Q: What chemical problem does this site pose?

A: The target, a bacterial cysteine-rich CWC protein, presents strands and loops where methionines and other nonpolar side chains lie among acidic residues and backbone groups. A binder has to cover the greasy parts while giving the polar ones suitable partners. The structures and changes in binding described here are computed, and none is measured.

Q: The target sequence is: MGMISRVWCGECGYSEHFRSGIGMRHGSLDRCISEFPYWERQKLESLREEKALSDYHFSFVLAQCQTCLNLMDKPFIEFQFQNGSREHSGMCCTYCESESVRLIHEDRLDAARCPYCKEKSLEQQLEGMWD

The starting design, a 71-residue minibinder that meets the target with its first and third helices, is: NEEEDEILLGISYGYLKYLVMEYMKTKDRKKLLEALEILIEMAKEPAKYNEDFKNFYRMLKFVYRFVKYNN

This is the structural model for those sequences.
């Protein structure tokens, strides 16, 4: 079951909702890859076919663009290959297309800045679930 | 067997949803965290060979981390 969190600024009026985690529908790699836009799915399938996969980890993650500071939820997958190498899905901002997008771990929201006032003042709370 | 695993998974997922709904109402994470520890331990072995249990195991660990650090 995935979670819906509310992220808000303690200093200003910023408040948004985001998906995080893993749904029941994500029981196979093909279903995980289907969460990505078409152009990224082709890249992910190419990586999967070129190397022998040993494992993968999928989740929706909170991310922050370092150019425009917008917060977003994104599908994120890391491949682990039998030769010991790792690759992950791209981090591109859905607002400004910058590739300077940082993953915000669920226990490190203190590392992110409010998109409106730029203060390190963000808080979050679980407010819903998704499958 | 696989039929028993599917039944166990369905019951366990329903129980998790119930506990998360209770947590959202009461803001008391104690029961949810305790149940998650039990469910994580239960799912660990089947996750090695059953893809649905592997997904459930990853899901449980994500929920546990979120609730533990963001109450």
């Amino acid at each position: 079951m995935g979670m819906i969190s509310r992220v808000w600024c303690g200093e200003c009026g910023y408040s948004e909702h985001f998906r995080s985690g893993i749904g029941m529908r994500h029981g196979s790699l093909d279903r995980c890859i289907s969460e990505f836009p078409y152009w990224e799915r082709q890249k992910l399938e190419s990586l999967r076919e070129e190397k022998a996969l040993s494992d993968y980890h999928f989740s929706f993650v909170l991310a922050q663009c370092q150019t425009c500071l917008n917060l977003m939820d994104k599908p994120f997958i890391e491949f682990q290959f039998q030769n010991g190498s790792r690759e992950h899905s791209g981090m591109c901002c859905t607002y400004c297309e910058s590739e300077s997008v940082r993953l915000i771990h669920e226990d490190r929201l203190d590392a992110a800045r409010c998109p409106y006032c730029k203060e390190k003042s963000l808080e979050q709370q679980l407010e819903g679930m998704w499958d | 067997n696989e039929e028993e695993d599917e039944i166990l998974l369905g019951i366990s997922y329903g129980y998790l949803k119930y506990l998360v709904m209770e947590y959202m109402k009461t803001k008391d994470r104690k029961k949810l965290l305790e149940a998650l520890e039990i469910l994580i331990e239960m799912a660990k072995e089947p996750a090695k060979y059953n893809e649905d249990f592997k997904n459930f195991y990853r899901m449980l660990k994500f929920v546990y981390r979120f609730v533990k650090y963001n109450n």

What happens with histidine in place of Arg65, on the binder's third helix, where the arginine forms a salt bridge with the target's Glu106?

A: It is predicted to be severely damaging. No reliable binding arrangement emerges, probably because histidine is shorter and mostly uncharged, a poor partner for glutamate.

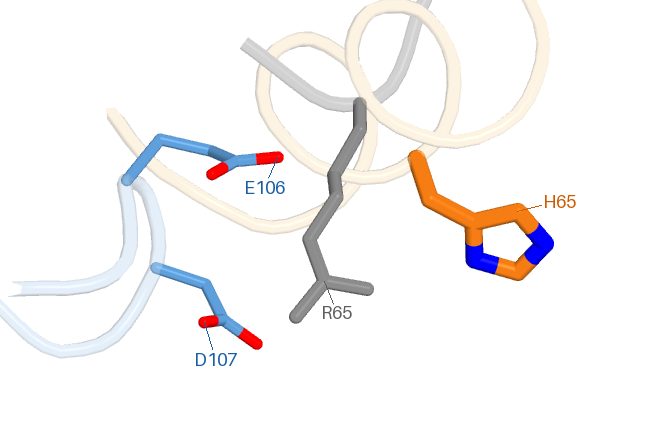
Histidine in place of Arg65, overlaid on the earlier pose near the target's Glu106 and Asp107, with the old side chain gray, the new one orange and target residues blue. Dashes in these pictures mark polar contacts in a single prediction; the description keeps to bonds found in a majority of the models.

Q: And leucine in place of the same salt-bridging Arg65?

A: This too is predicted to be very damaging, and the complex is left uncertain. Leucine offers a carboxylate neither charge nor hydrogen bonds. The starting design stays.

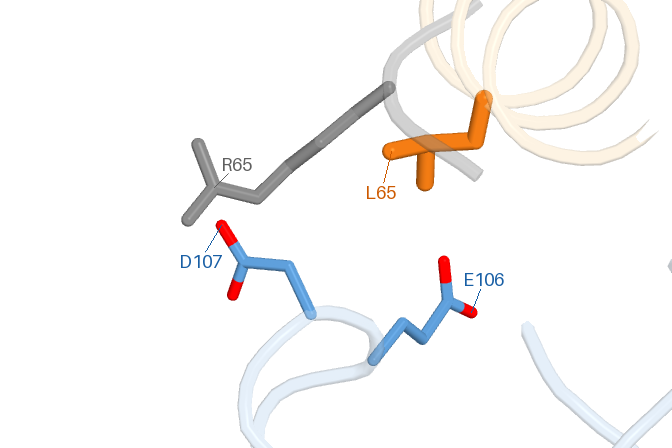
Leucine in place of Arg65, near the target's Glu106 and Asp107.

Q: What about glutamine in place of Asn70, in the binder's terminal loop, which rests against the target's Gln124 and hydrogen-bonds to it?

A: The edit is predicted to be advantageous, and this becomes the best design so far. Gln70 only grazes the target's Gln124, Gln125 and Leu126, while the binder's Phe66 loses touch with Gln124, so these contacts don't explain the gain.

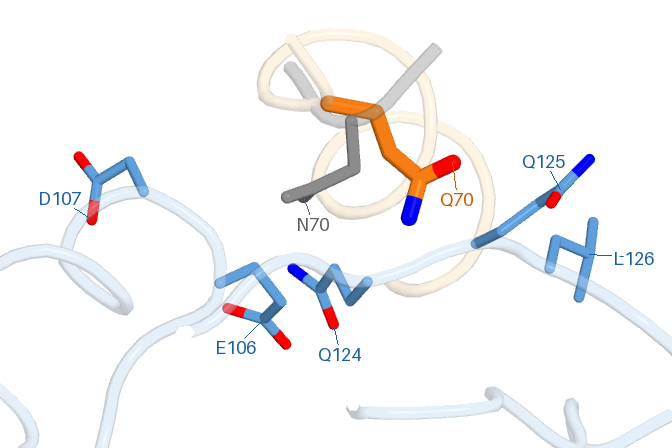
Glutamine in place of Asn70, beside the target's Gln124, Gln125 and Leu126.

Q: With Gln70 kept, consider glutamate in place of Lys25 and tyrosine in place of Phe62. Lys25, on the first helix, has no lasting target contact; Phe62, on the third, lies against the target's Met3, Ser20, Gly21 and Ser59.

A: The pair is predicted to be tolerated, without gain, and is not kept. Glu25 remains out of contact. Tyr62 preserves the ring's packing and adds a hydrogen bond to the target's Glu106, which may merely repay the cost of taking its hydroxyl from water.

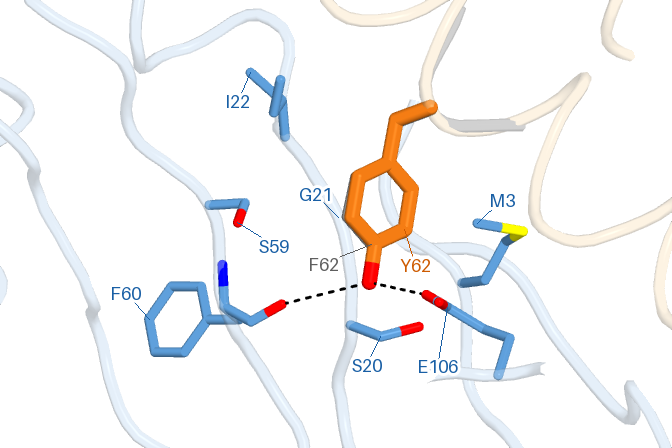
Tyrosine in place of Phe62, with the target's Met3, Ser20, Gly21, Ser59 and Glu106.

Q: How about histidine in place of Arg65, the partner of the target's Glu106, together with tyrosine in place of neighbouring Phe66, which covers the target's Met3, Ser5 and Leu126?

A: The combination is predicted to be severely damaging, with no dependable placement. His65 was already costly alone, so this says little about tyrosine.

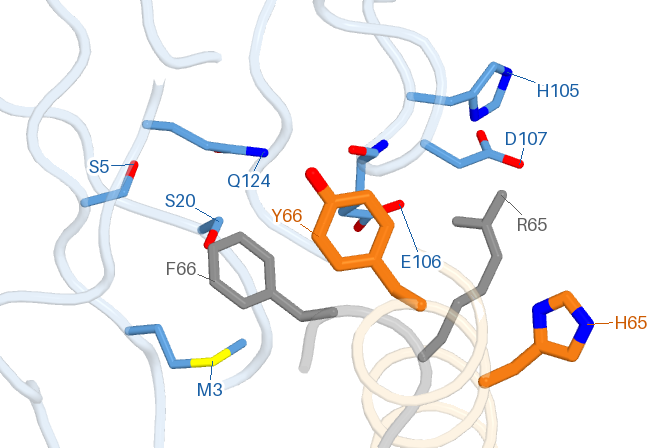
Tyrosine in place of Phe66 and histidine in place of Arg65, overlaid on the earlier pose near the target's Met3, Ser5 and Glu106.

Q: Met59, on the binder's third helix, nestles against the target's Met1, Ile22, Gly23 and Met24. What does tryptophan in place of Met59 do?

A: It is predicted to be highly damaging, and the binder finds no convincing position. A broad, rigid ring probably cannot fit where flexible methionine does.

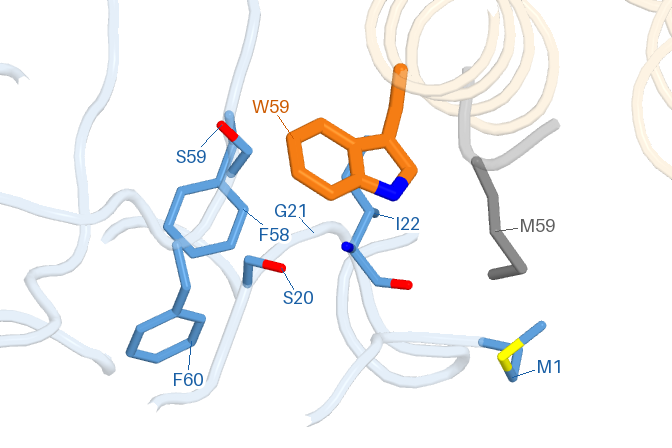
Tryptophan in place of Met59, overlaid on the earlier pose near the target's Met1, Gly21 and Ile22.

Q: And valine in place of Phe66, the ring over the target's Met3, Ser5 and Leu126?

A: That is predicted to be damaging, though less drastically. Val66 touches only the target's Glu106, and the binder's Met59 loses the target's Ile22. Valine seems too short to cover the nonpolar patch.

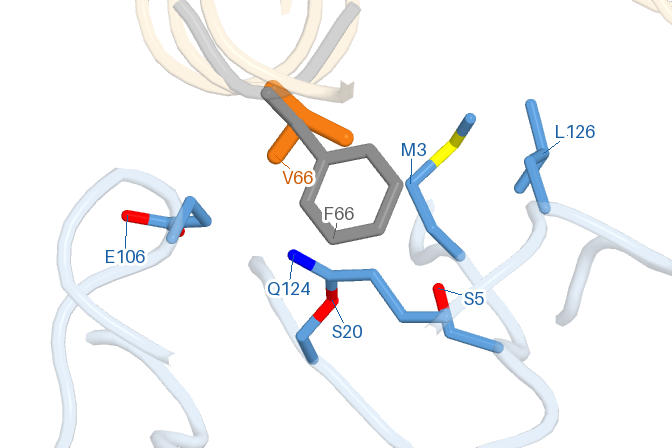
Valine in place of Phe66, with the target's Met3, Ser5, Glu106 and Leu126.

Q: On the first helix, what about phenylalanine in place of Met21, which leans on the target's Met129?

A: Although both are nonpolar, the edit is predicted to be very damaging. No trustworthy complex results, perhaps because the ring cannot adapt to its neighbour as methionine can.

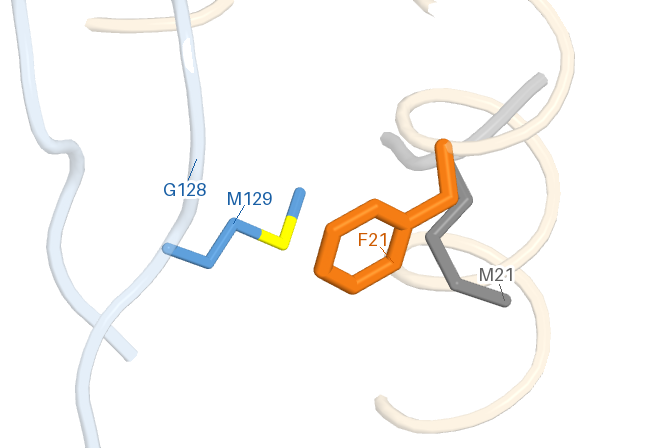
Phenylalanine in place of Met21, near the target's Gly128 and Met129.

Q: The binder's Met24, on that same helix, stretches along the target's Leu126, Glu127 and Gly128. How does valine in place of Met24 fare?

A: It is predicted to be severely damaging. Of those partners Val24 retains only Glu127. Other contacts rearrange, with the binder's Met21 leaving the target's Met129 and the binder's Asn55 losing its backbone hydrogen bond. The shorter side chain may let the whole interface shift.

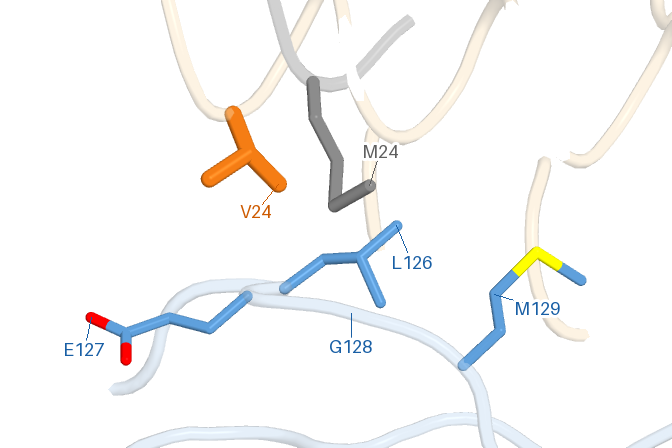
Valine in place of the binder's Met24, beside the target's Leu126, Glu127 and Gly128.

Q: What about histidine in place of Phe62, which sits on the target's Met3, Ser20, Gly21 and Ser59?

A: This candidate's edit is predicted to be highly damaging, leaving the binding mode unresolved. Since tyrosine fitted here, the polarity within histidine's ring is a plausible cause.

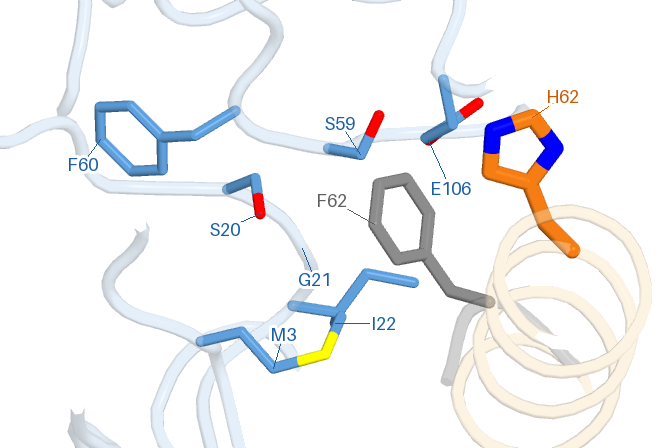
Histidine in place of Phe62, overlaid on the earlier pose near the target's Met3, Ser20 and Gly21.

Q: Take valine in place of that Phe62, along with histidine in place of Asn55. The asparagine, also on the third helix, hydrogen-bonds to the target's Gly23 backbone and touches its Gly27.

A: Together they are predicted to be advantageous, and both enter the best design so far. His55 hydrogen-bonds to the backbone of the target's Gly23 and His26, and fits against its Met24, His26 and Gly27. Val62 trades the ring's contacts for the target's Ile22, which the binder's Met59 gives up. A closer grip on this loop may explain the gain, but neither edit can be credited alone.

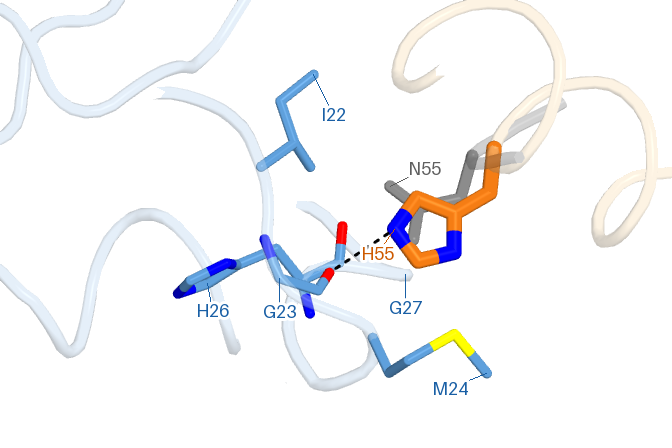
Histidine in place of Asn55, with the target's Gly23, Met24, His26 and Gly27.

Q: What follows from asparagine in place of the binder's Met24, which still spans the target's Leu126 to Gly128?

A: The edit is predicted to be very damaging. Asn24 hydrogen-bonds to the target's Glu127 backbone but loses the packing, and the binder's Tyr13, Val20 and Met21 each lose a contact. As with valine, a long nonpolar chain appears to be missed.

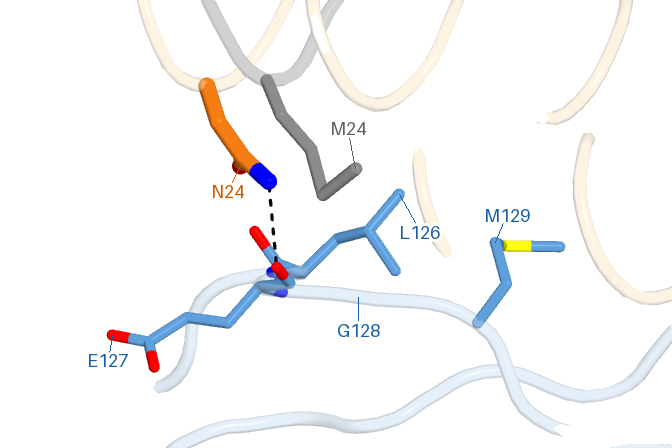
Asparagine in place of the binder's Met24, beside the target's Leu126, Glu127 and Gly128.

Q: And leucine in place of His55, which holds the target's Gly23 and His26 by their backbone?

A: Leucine is predicted to be severely damaging, with no credible docking. Unlike asparagine and histidine, its side chain cannot hydrogen-bond, which likely leaves the loop's backbone unsatisfied.

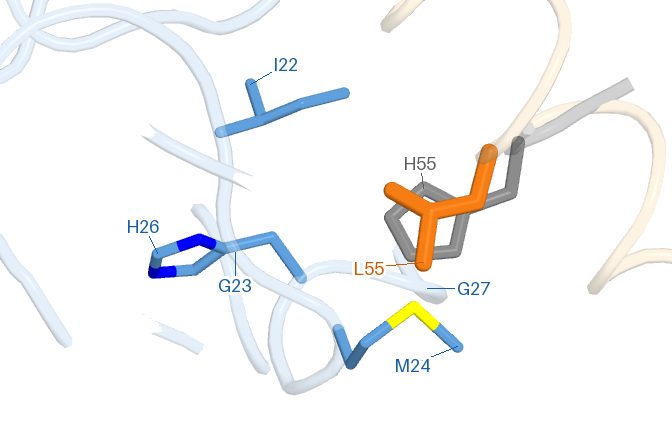
Leucine in place of His55, near the target's Gly23, His26 and Gly27.

Q: How does glutamine in place of Arg65, still paired with the target's Glu106, turn out?

A: It is predicted to be highly damaging, and the binder's placement is again uncertain. Glutamine can hydrogen-bond, so the results at this position point to a need for arginine's charge and reach.

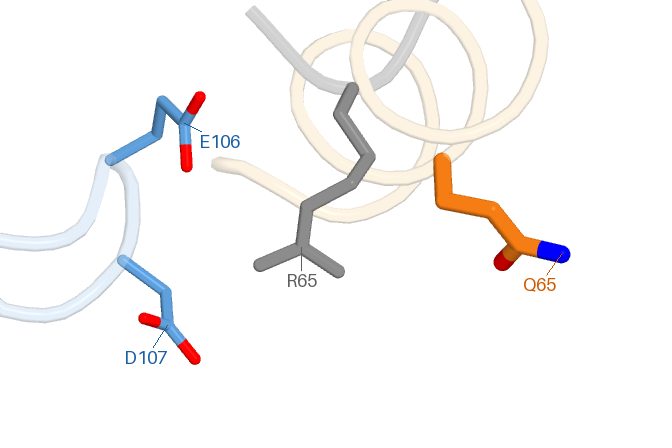
Glutamine in place of Arg65, overlaid on the earlier pose near the target's Glu106 and Asp107.

Q: Arg58, on the binder's third helix, forms a salt bridge with the target's Asp55, touches its Tyr56 and hydrogen-bonds to that residue's backbone. What about lysine in place of Arg58?

A: The edit is predicted to be advantageous and joins the best design so far. Lys58 keeps both polar links without packing against Tyr56, and the binder's Met59 regains the target's Ile22. The slimmer side chain may let the helix settle better.

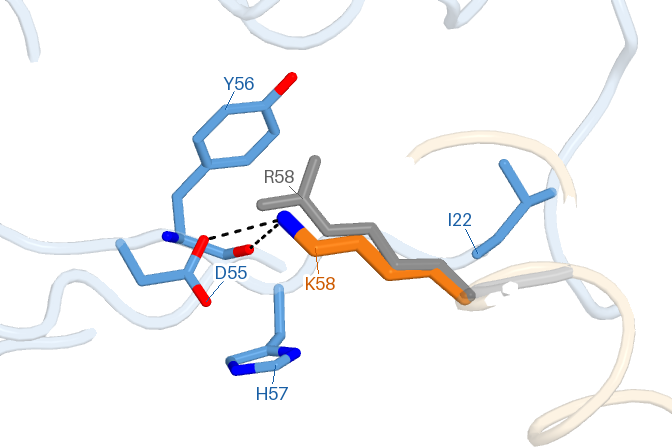
Lysine in place of Arg58, with the target's Asp55, Tyr56 and His57.

Q: Consider arginine in place of Lys27 and arginine in place of Tyr69. Lys27, in a binder loop, brushes the target's Gln125 and Leu126; Tyr69, on the third helix, rests on the target's Glu106 and Asp107.

A: These are predicted to be tolerated, changing little, and are not adopted. Arg27 meets Gln125 and hydrogen-bonds to the Leu126 backbone, while Arg69 keeps the packing and adds a salt bridge to Asp107. At the interface's edge, water probably competes well for such bonds.

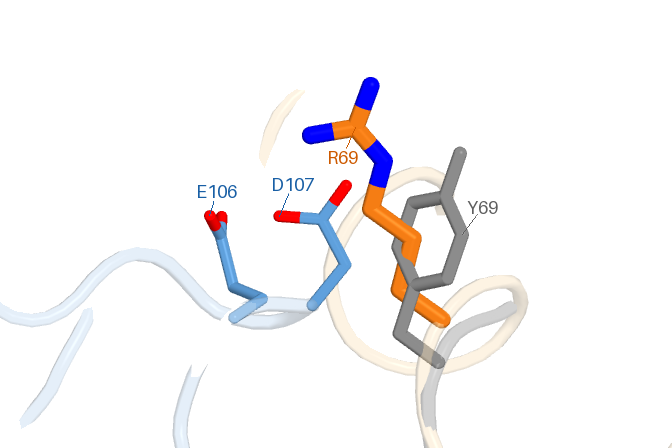
Arginine in place of Tyr69, beside the target's Glu106 and Asp107.

Q: And leucine in place of that lightly touching Lys27?

A: It is predicted to be tolerated, and the best design so far stands. Leu27 lies against the target's Gln125, while the binder's Met59 loses the target's Ile22. Charge seems unimportant here.

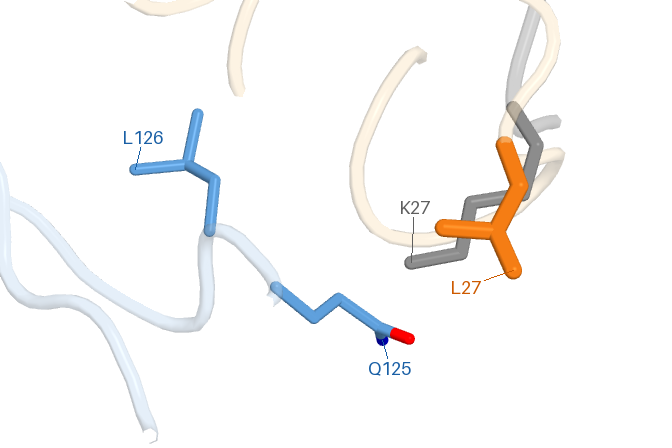
Leucine in place of Lys27, beside the target's Gln125 and Leu126.

Q: What about arginine in place of Lys17 with leucine in place of Phe66? Lys17, on the first helix, now only skims the target's Met1, Met129 and Asp131; Phe66 contacts the target's Met3, Ser5, Glu106, Gln124 and Leu126.

A: With no net change, the pair is predicted to be tolerated and is not kept. Arg17 touches Met129 and forms a salt bridge with Asp131; Leu66 meets the target's Met3, Ser20 and Glu106, and nearby packing reshuffles. Leucine, unlike valine, still reaches Met3, which may help, though Arg17 could be masking a loss.

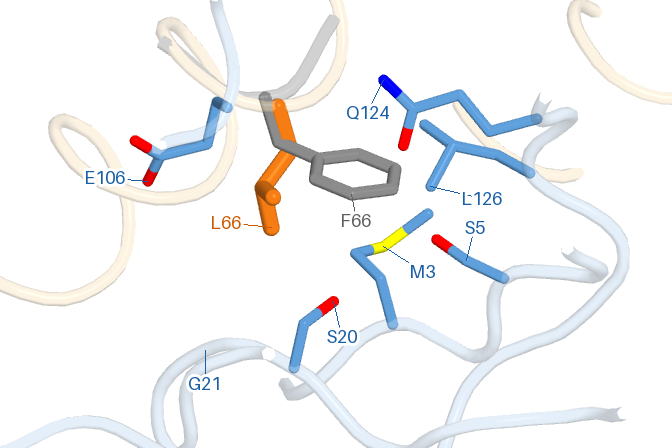
Leucine in place of Phe66, with the target's Met3, Ser20, Glu106 and Leu126.

Q: How about leucine in place of Tyr13 and arginine in place of Asn71? Tyr13, on the first helix, lies on the target's Met1 and Met24 and hydrogen-bonds to its Asp131; terminal Asn71 hardly reaches the target's Glu123 and Gln124.

A: This pair is predicted to be tolerated, with no advantage, and is left out. Leu13 keeps only the target's Met24, Arg71 just grazes Gln124, and the binder's Met59 loses the target's Ile22. The tyrosine's hydrogen bond appears dispensable, at least in this combination.

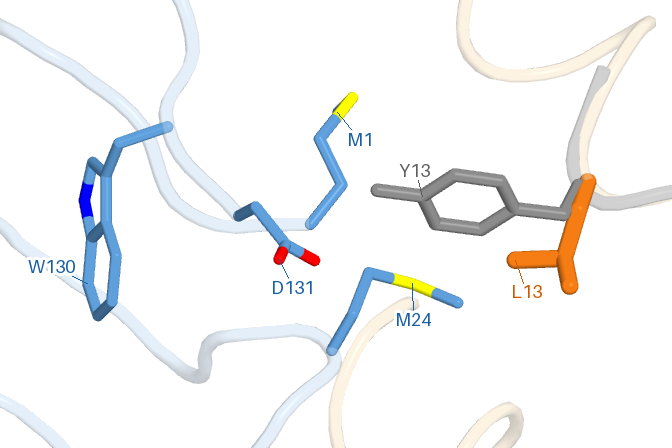
Leucine in place of Tyr13, with the target's Met1, Met24 and Asp131.

Q: Which design is best overall?

A: The one carrying His55, Lys58, Val62 and Gln70: NEEEDEILLGISYGYLKYLVMEYMKTKDRKKLLEALEILIEMAKEPAKYNEDFKHFYKMLKVVYRFVKYQN

It is predicted to bind far better than the start, with a confidently modelled interface. Here Gln70 rests on the target's Gln125 and hydrogen-bonds to its Leu126 backbone.

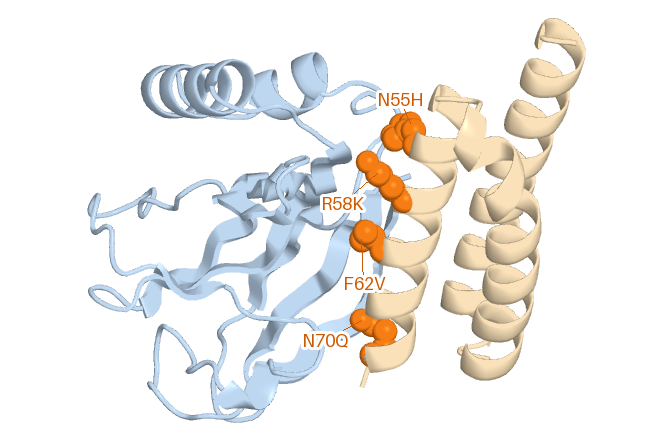
The whole final complex, with the target pale blue, the binder pale orange and side chains that differ from the start as orange spheres.

Q: What does this target want from a binder?

A: The predictions favor flexible methionines at binder positions 21, 24 and 59, against the target's Met129, its Leu126 strand and its Met1 and Ile22, respectively. A large nonpolar side chain at 66 should cover the target's Met3. Around these, they favor arginine at 65 for the target's Glu106, lysine at 58 for its Asp55, and glutamine at 70. Binder position 55 suits a hydrogen-bonding side chain, with histidine best when accompanied by valine at 62.

They disfavor bulky rings at 21 and 59, short side chains at 24 and 66, histidine at 62, leucine at 55 and loss of the charge at 65. Extra polar bonds around the rim bring no predicted gain.